# Side-chain replacements in a minibinder against a diphosphoinositol polyphosphate phosphohydrolase

The target is a diphosphoinositol polyphosphate phosphohydrolase 1-like protein from the feather stars (Comatulida), possibly represented here by a single domain.

Target sequence: MAREIRNKDSKMKKKTNSERTYYADGYRKRSASLCFRTSDFDEVLLVSSTGSPENWVVPGGGLEPDESAGDAAVRELKEEAGVIGRVGKHIGDFELEEGGKKKRTSVFCLVFEEELDEWLDKTESGRRRMWFNIKDALNELKKYKHSQSIYLEESLKTR

Starting sequence of the 82-residue binder: MVEIKENENGITATFRYTEDGEPVAETLYGIKNPETGRWYVFYLLKRESPDPTQKLQLLAESVPEEEIREVVEEFREEYESQ

Modelled complex:
């Protein structure tokens, strides 16, 4: 007699698909937060990947209903990295199709204001944060999240 | 005409032009995975406008080190032949 609940914990831990948002052309709404430690833009904040914790990624995620992409960038930075940042330049909206999935990521530069000692993803999943100089950040992204290395490189061209 | 920039884990080739009075940049991004030594190739179309839309496309995965410059040169030749 197999109970049908053995996989429910992993499914119930995901945000429901009813909270995912899409543009009219079917692209998923996402944001990415390039938070720089100072106005010199020499260091950027990365967070550990939840699926592969030895790897580092740019903070970001899906927009909530009626949320602007800039507000999402601030919110995701706070939730994932425990960092408060001020929204700066909108680098662009990047359309990407991979494996049949379509996403449009709005990429923002943010300037660091404050680190919190406790934050949502640290508590819920042990997620880590770290400041990387630009060269090291690009190296980390090129190992795992290749498209995000392009987001970082493009941000450096527009400052 | 095609600007090429290279560093230890990356190579880019950018073609810039004007279309209907708007600046356009088309960039081939070669990205070396430092753990595997294999390259990814992305294409980026960038329009400079008040509402910039960037089209990013993965063109190739796992390109060997010895082939990446041929890929970049084919991109340059395609654009310079137009």

The site comprises an exposed strand, including target D93 to L96, and a neighbouring helical surface running from about N139 to E154. The binder's fifth strand pairs with the target strand, while its third and fourth strands face the helical surface. All structures and binding effects below are computed predictions, not experimental observations. Each variant alters the binder and is compared with the parent, the best design up to that point.

## N33E and L58N

As for N33E with L58N, the binder is predicted to bind far worse. In the parent, binder N33 rests against target K143 and hydrogen-bonds to its backbone, while binder L58 only grazes target L96 and E98. The variant yields no reliable pose, so neither replacement can be singled out.

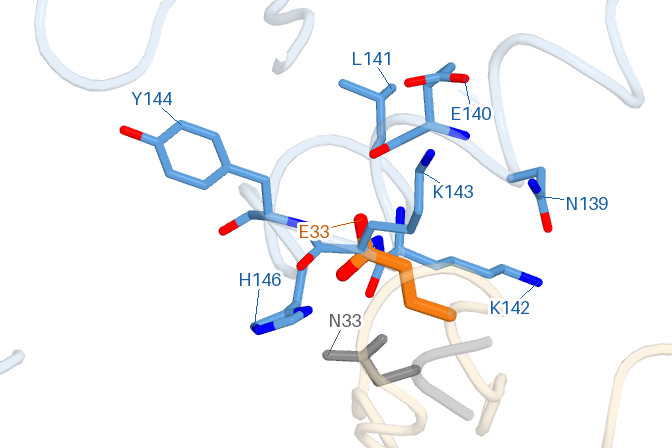
N33E, overlaid on the parent's pose near target K142, K143 and H146, with the old side chain gray, the new one orange and target residues blue. These views use one predicted model apiece and draw its polar contacts as dashes; only those that persist from model to model count as bonds in the text.

## Q54I

The predicted binding outlook for Q54I is positive. This fifth-strand position keeps its backbone hydrogen bonds to target D93 and E95 and its packing on F94, but stops packing on D93. Binder D51 gains a hydrogen bond to target H90 and binder P52 settles against I91 and G92, although binder L44 leaves F94. Isoleucine favours strand geometry and may help seat the preceding loop. Q54I is carried forward.

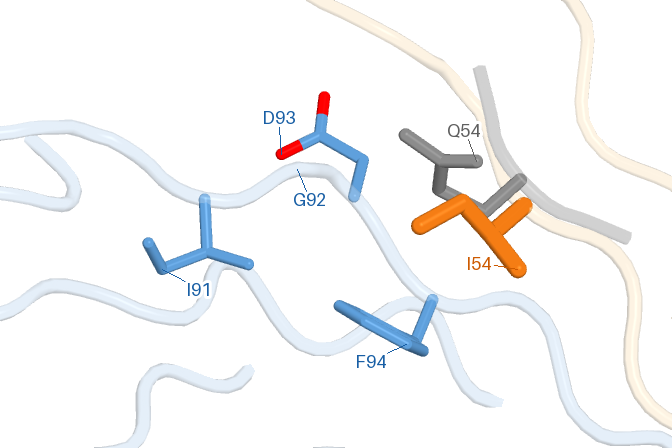
Q54I beside target I91, G92, D93 and F94.

## N33T

The N33T variant shows essentially unchanged predicted binding. In the current parent, this third-strand asparagine only brushes target K142, K143 and H146. Threonine adds a hydrogen bond to H146, which may merely replace bonds to water. The parent stands.

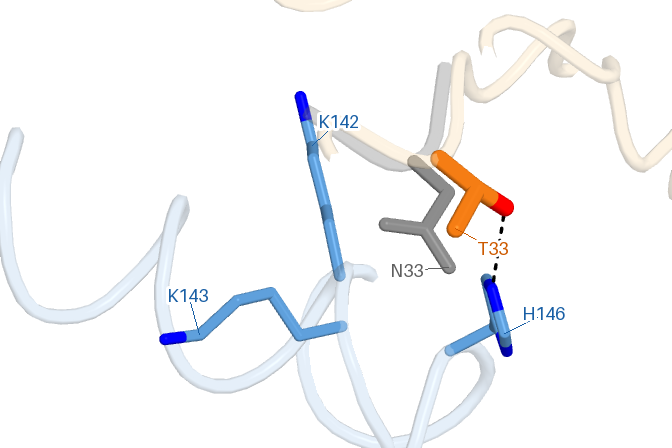
N33T beside target K142, K143 and H146.

## L56F

If the binder is edited by L56F, it is expected to bind less strongly. The fifth-strand leucine packs on target F94 and I150. Phenylalanine keeps these contacts and the backbone bond to E95, and also packs on E95, L96, S147 and Y151. Binder L44 gains I150, but binder Y29 loses I150, E154 and K157. The ring may be too bulky here, and leucine stays.

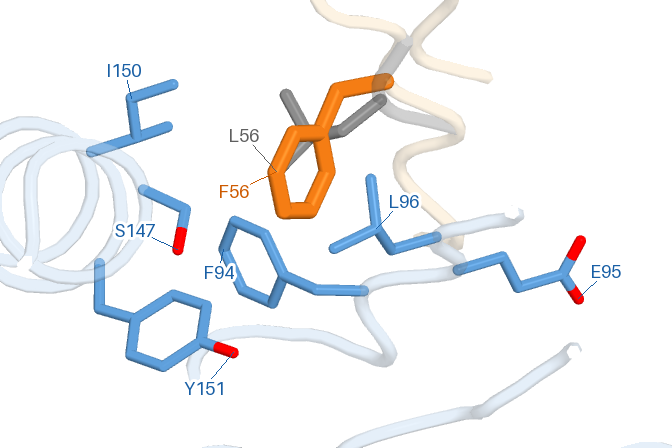
L56F among target F94, E95, L96, S147, I150 and Y151.

## N33Y

As for N33Y, predicted binding ends up far worse. Tyrosine packs on target K143, which asparagine scarcely reaches, but binder P34 loses target K142 and binder E35 loses K143. The large ring plausibly displaces the adjoining loop, so the variant is dropped.

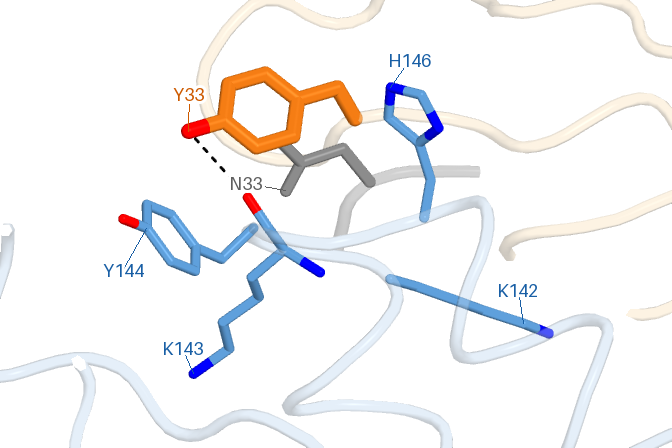
N33Y beside target K142, K143, Y144 and H146.

## Y29N

For Y29N, the computed outlook is improved binding. The third-strand tyrosine packs on target I150 and hydrogen-bonds to E154 and K157, whereas asparagine makes only glancing contact with I150 and E153. Binder L44 now packs on I150. A smaller residue may let the sheet settle more favourably, though the contacts explain the gain only partly. Y29N joins the parent.

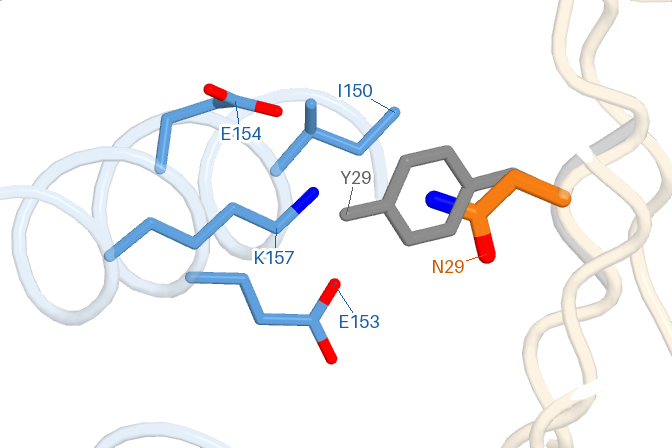
Y29N near target I150, E153, E154 and K157.

## I31H and Y40W

The variant combining I31H and Y40W shows poorer predicted binding. On the third strand, histidine keeps isoleucine's contact with target K142 but trades packing on I150 for hydrogen bonds to S149 and E153. On the fourth, tryptophan packs on target H146 as tyrosine does. Binder N9 and P34 both lose target N139. Reduced nonpolar packing may contribute, but the two effects cannot be separated, and neither replacement is kept.

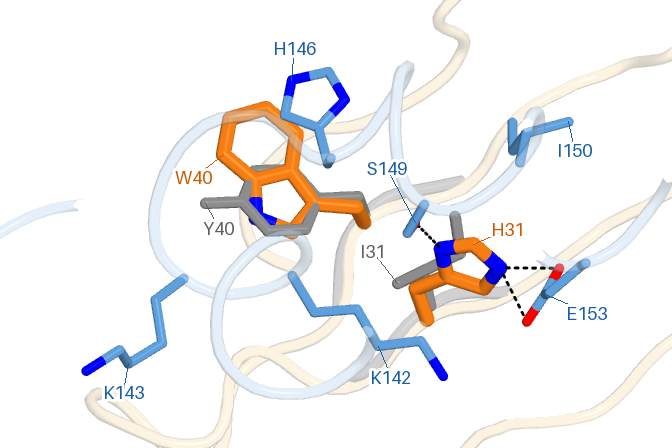
I31H and Y40W with target K142, K143, H146, S149, I150 and E153.

## K46Y

With K46Y, the binder is expected to hold the target less strongly. The fourth-strand lysine forms a salt bridge with target E154, which the uncharged tyrosine hardly contacts. Binder N9 also loses its hydrogen bond to target N139. The missing charge pair is the likeliest cause, and lysine is retained.

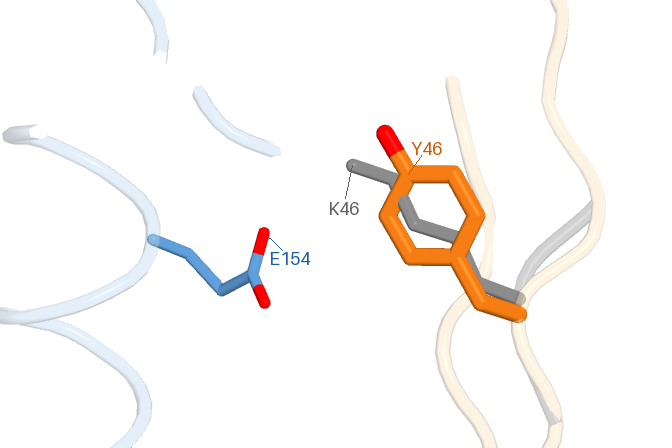
K46Y beside target E154.

## I54L

As for I54L, the binder ends up binding worse in the model. Leucine preserves the strand pairing and target F94 contact, and adds G92 and E154. However, binder L56 exchanges F94 for L96, binder L44 loses I150, and binder N9 loses N139. Moving the side-chain branch away from the backbone apparently disturbs neighbouring packing, so isoleucine remains.

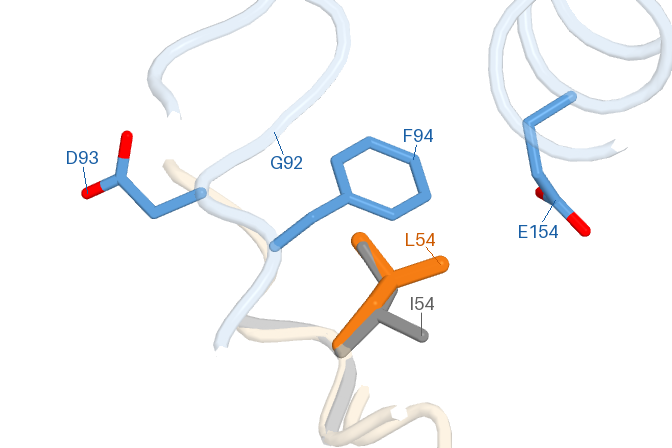
I54L with target G92, D93, F94 and E154.

## Y40L

The predicted outlook for Y40L is neutral. Leucine packs on target H146 just as tyrosine does, suggesting that an aromatic ring is unnecessary there. The parent is unchanged.

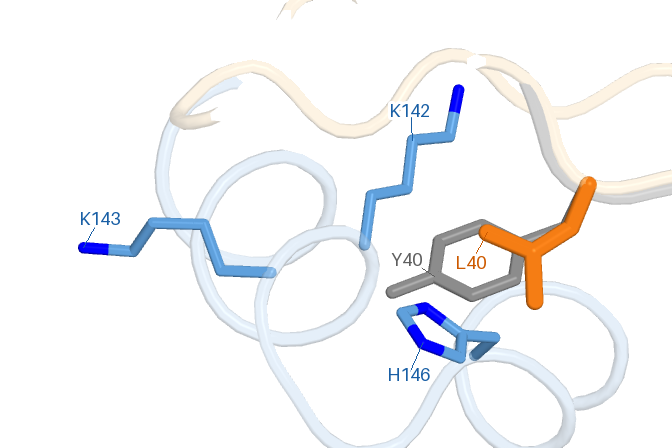
Y40L near target K142, K143 and H146.

## I31M

The I31M variant shows about the same computed binding. The flexible, nonpolar methionine keeps target K142 and I150 and also reaches H146. Binder N29 gains a hydrogen bond to target E153, while binder N9 loses its bond to N139. Preserved packing on I150 may explain the tolerance, but the replacement is not adopted.

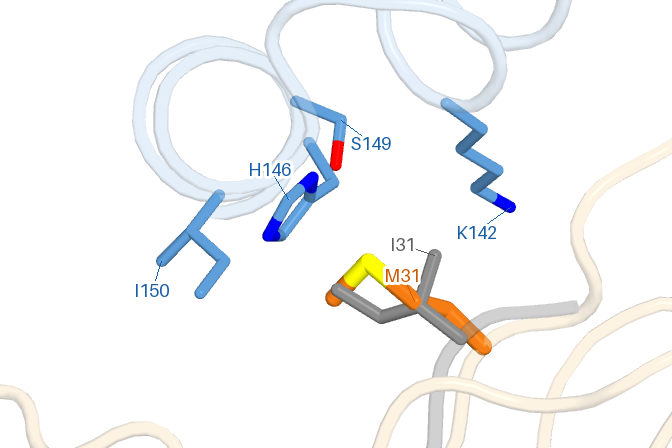
I31M among target K142, H146, S149 and I150.

## I31V

If edited by I31V, the binder is predicted to bind less strongly. Valine, one carbon shorter, keeps target K142 but no longer packs on I150. The bond from binder N9 to target N139 disappears too, but it also does so with methionine, making lost I150 packing the better explanation. Isoleucine stays.

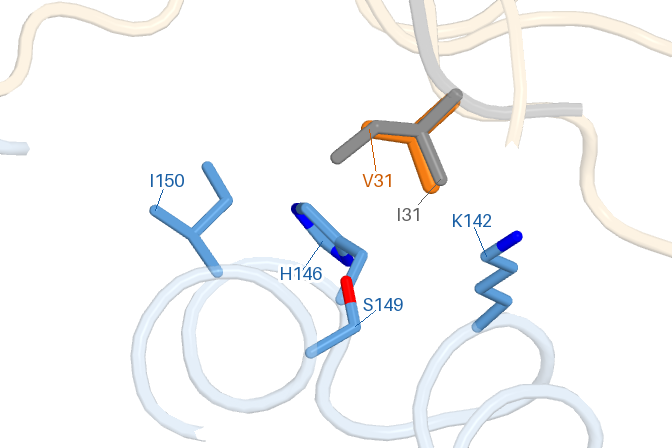
I31V among target K142, H146, S149 and I150.

## L56F in the Y29N background

As for L56F on the current parent, predicted binding is again worse. Phenylalanine makes the same expanded contacts as before, this time with no losses elsewhere. Displacement of binder Y29 therefore cannot be the whole explanation. Crowding remains plausible, although the contacts do not demonstrate it, and the variant is set aside.

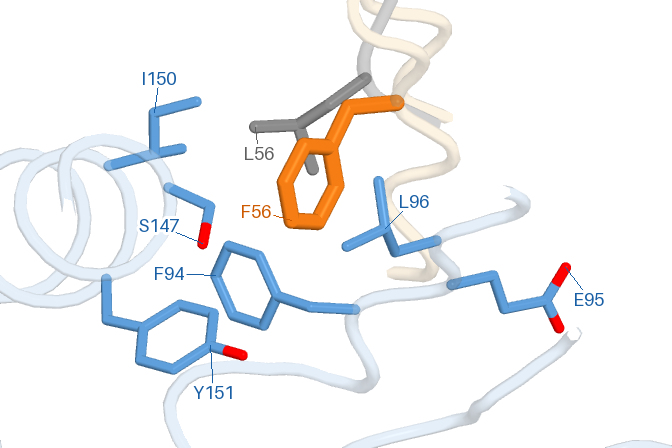
L56F with target F94, E95, L96, S147, I150 and Y151.

## N9D

The modelled outlook for N9D is little change in binding. This loop asparagine hydrogen-bonds to target N139, whereas aspartate lies at the margin of N139 and K142 without forming a salt bridge. The hydrogen bond thus appears dispensable. The parent is retained.

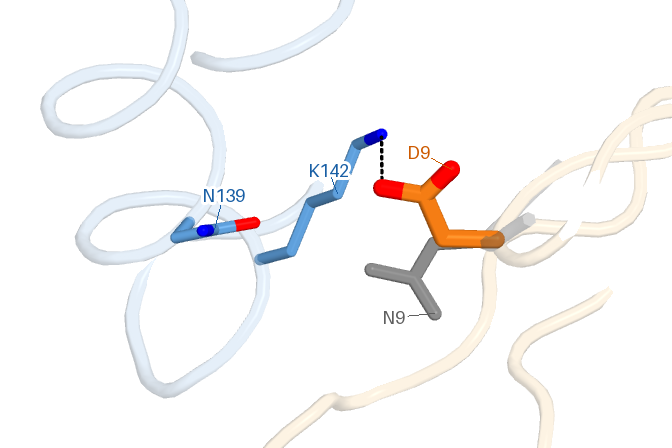
N9D near target N139 and K142, with the parent overlaid on the variant's pose.

## N9L and L58K

The variant carrying N9L and L58K shows better predicted binding. Binder L9 replaces the hydrogen bond to target N139 with packing on N139 and K142, plus a backbone hydrogen bond to K142. On the fifth strand, K58 turns a marginal contact with target E98 into a salt bridge. Binder I31 also gains target H146. Either the packing or the charge pair could be responsible, and both replacements are carried forward.

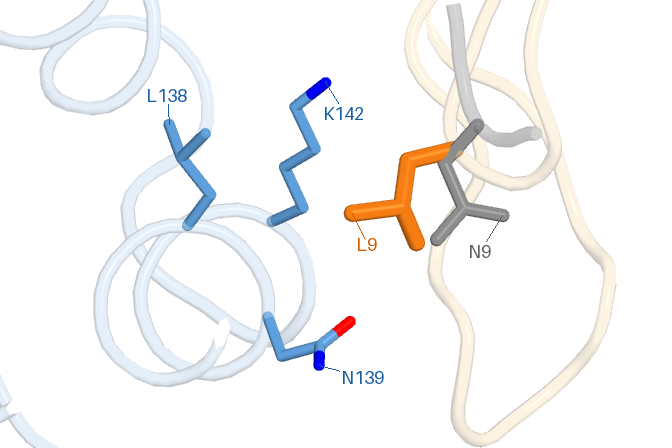
N9L beside target L138, N139 and K142.

## I54V and L56Q

If the binder receives I54V and L56Q, it is expected to bind far less strongly. Both positions retain their strand pairing and contact with target F94, but glutamine gives up I150 and hydrogen-bonds to the backbone of S147. Binder L9 shifts from packing on target N139 and K142 to L138, and binder I31 loses H146. A polar amide in this nonpolar patch is probably costly, though valine may contribute. Neither is kept.

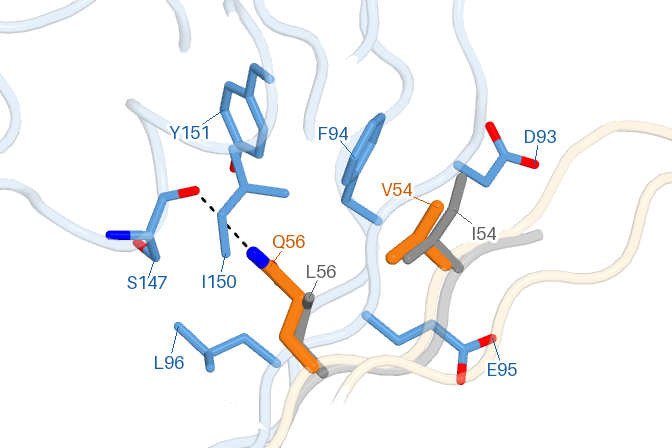
I54V and L56Q with target D93, F94, E95, L96, S147, I150 and Y151.

## The resulting design

The best design carries N9L, Y29N, Q54I and L58K. It is predicted to bind far better than the starting binder, with a confidently modelled interface.

Final sequence: MVEIKENELGITATFRYTEDGEPVAETLNGIKNPETGRWYVFYLLKRESPDPTIKLQKLAESVPEEEIREVVEEFREEYESQ

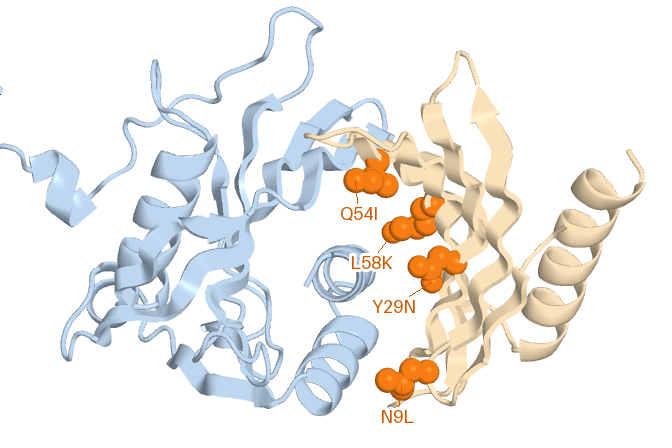
The final complex, with the target pale blue, the binder pale orange and side chains that differ from the start as orange spheres.

## What the predictions favour

The predictions favour a binder strand paired with target D93 and E95, alongside nonpolar cover for F94 and I150. Isoleucine suits binder position 54 better than glutamine or leucine, and leucine suits 56 better than phenylalanine. Position 31 needs enough nonpolar reach to meet target I150, as isoleucine or methionine provides. Binder F42 and L44 complete this patch, while either tyrosine or leucine at 40 can cover target H146.

At the edges, the models favour binder K46 opposite target E154, asparagine over tyrosine at 29, and a small polar residue at 33, where the adjoining loop meets target K143. Binder L9 against target N139 and K142, and K58 opposite E98, are supported only as a pair.

The replacements to avoid are aromatic rings at 33, 46 or 56, a shortened side chain at 31 and, less certainly, a polar one at 56. Extra contacts or hydrogen bonds alone do not reliably improve predicted binding.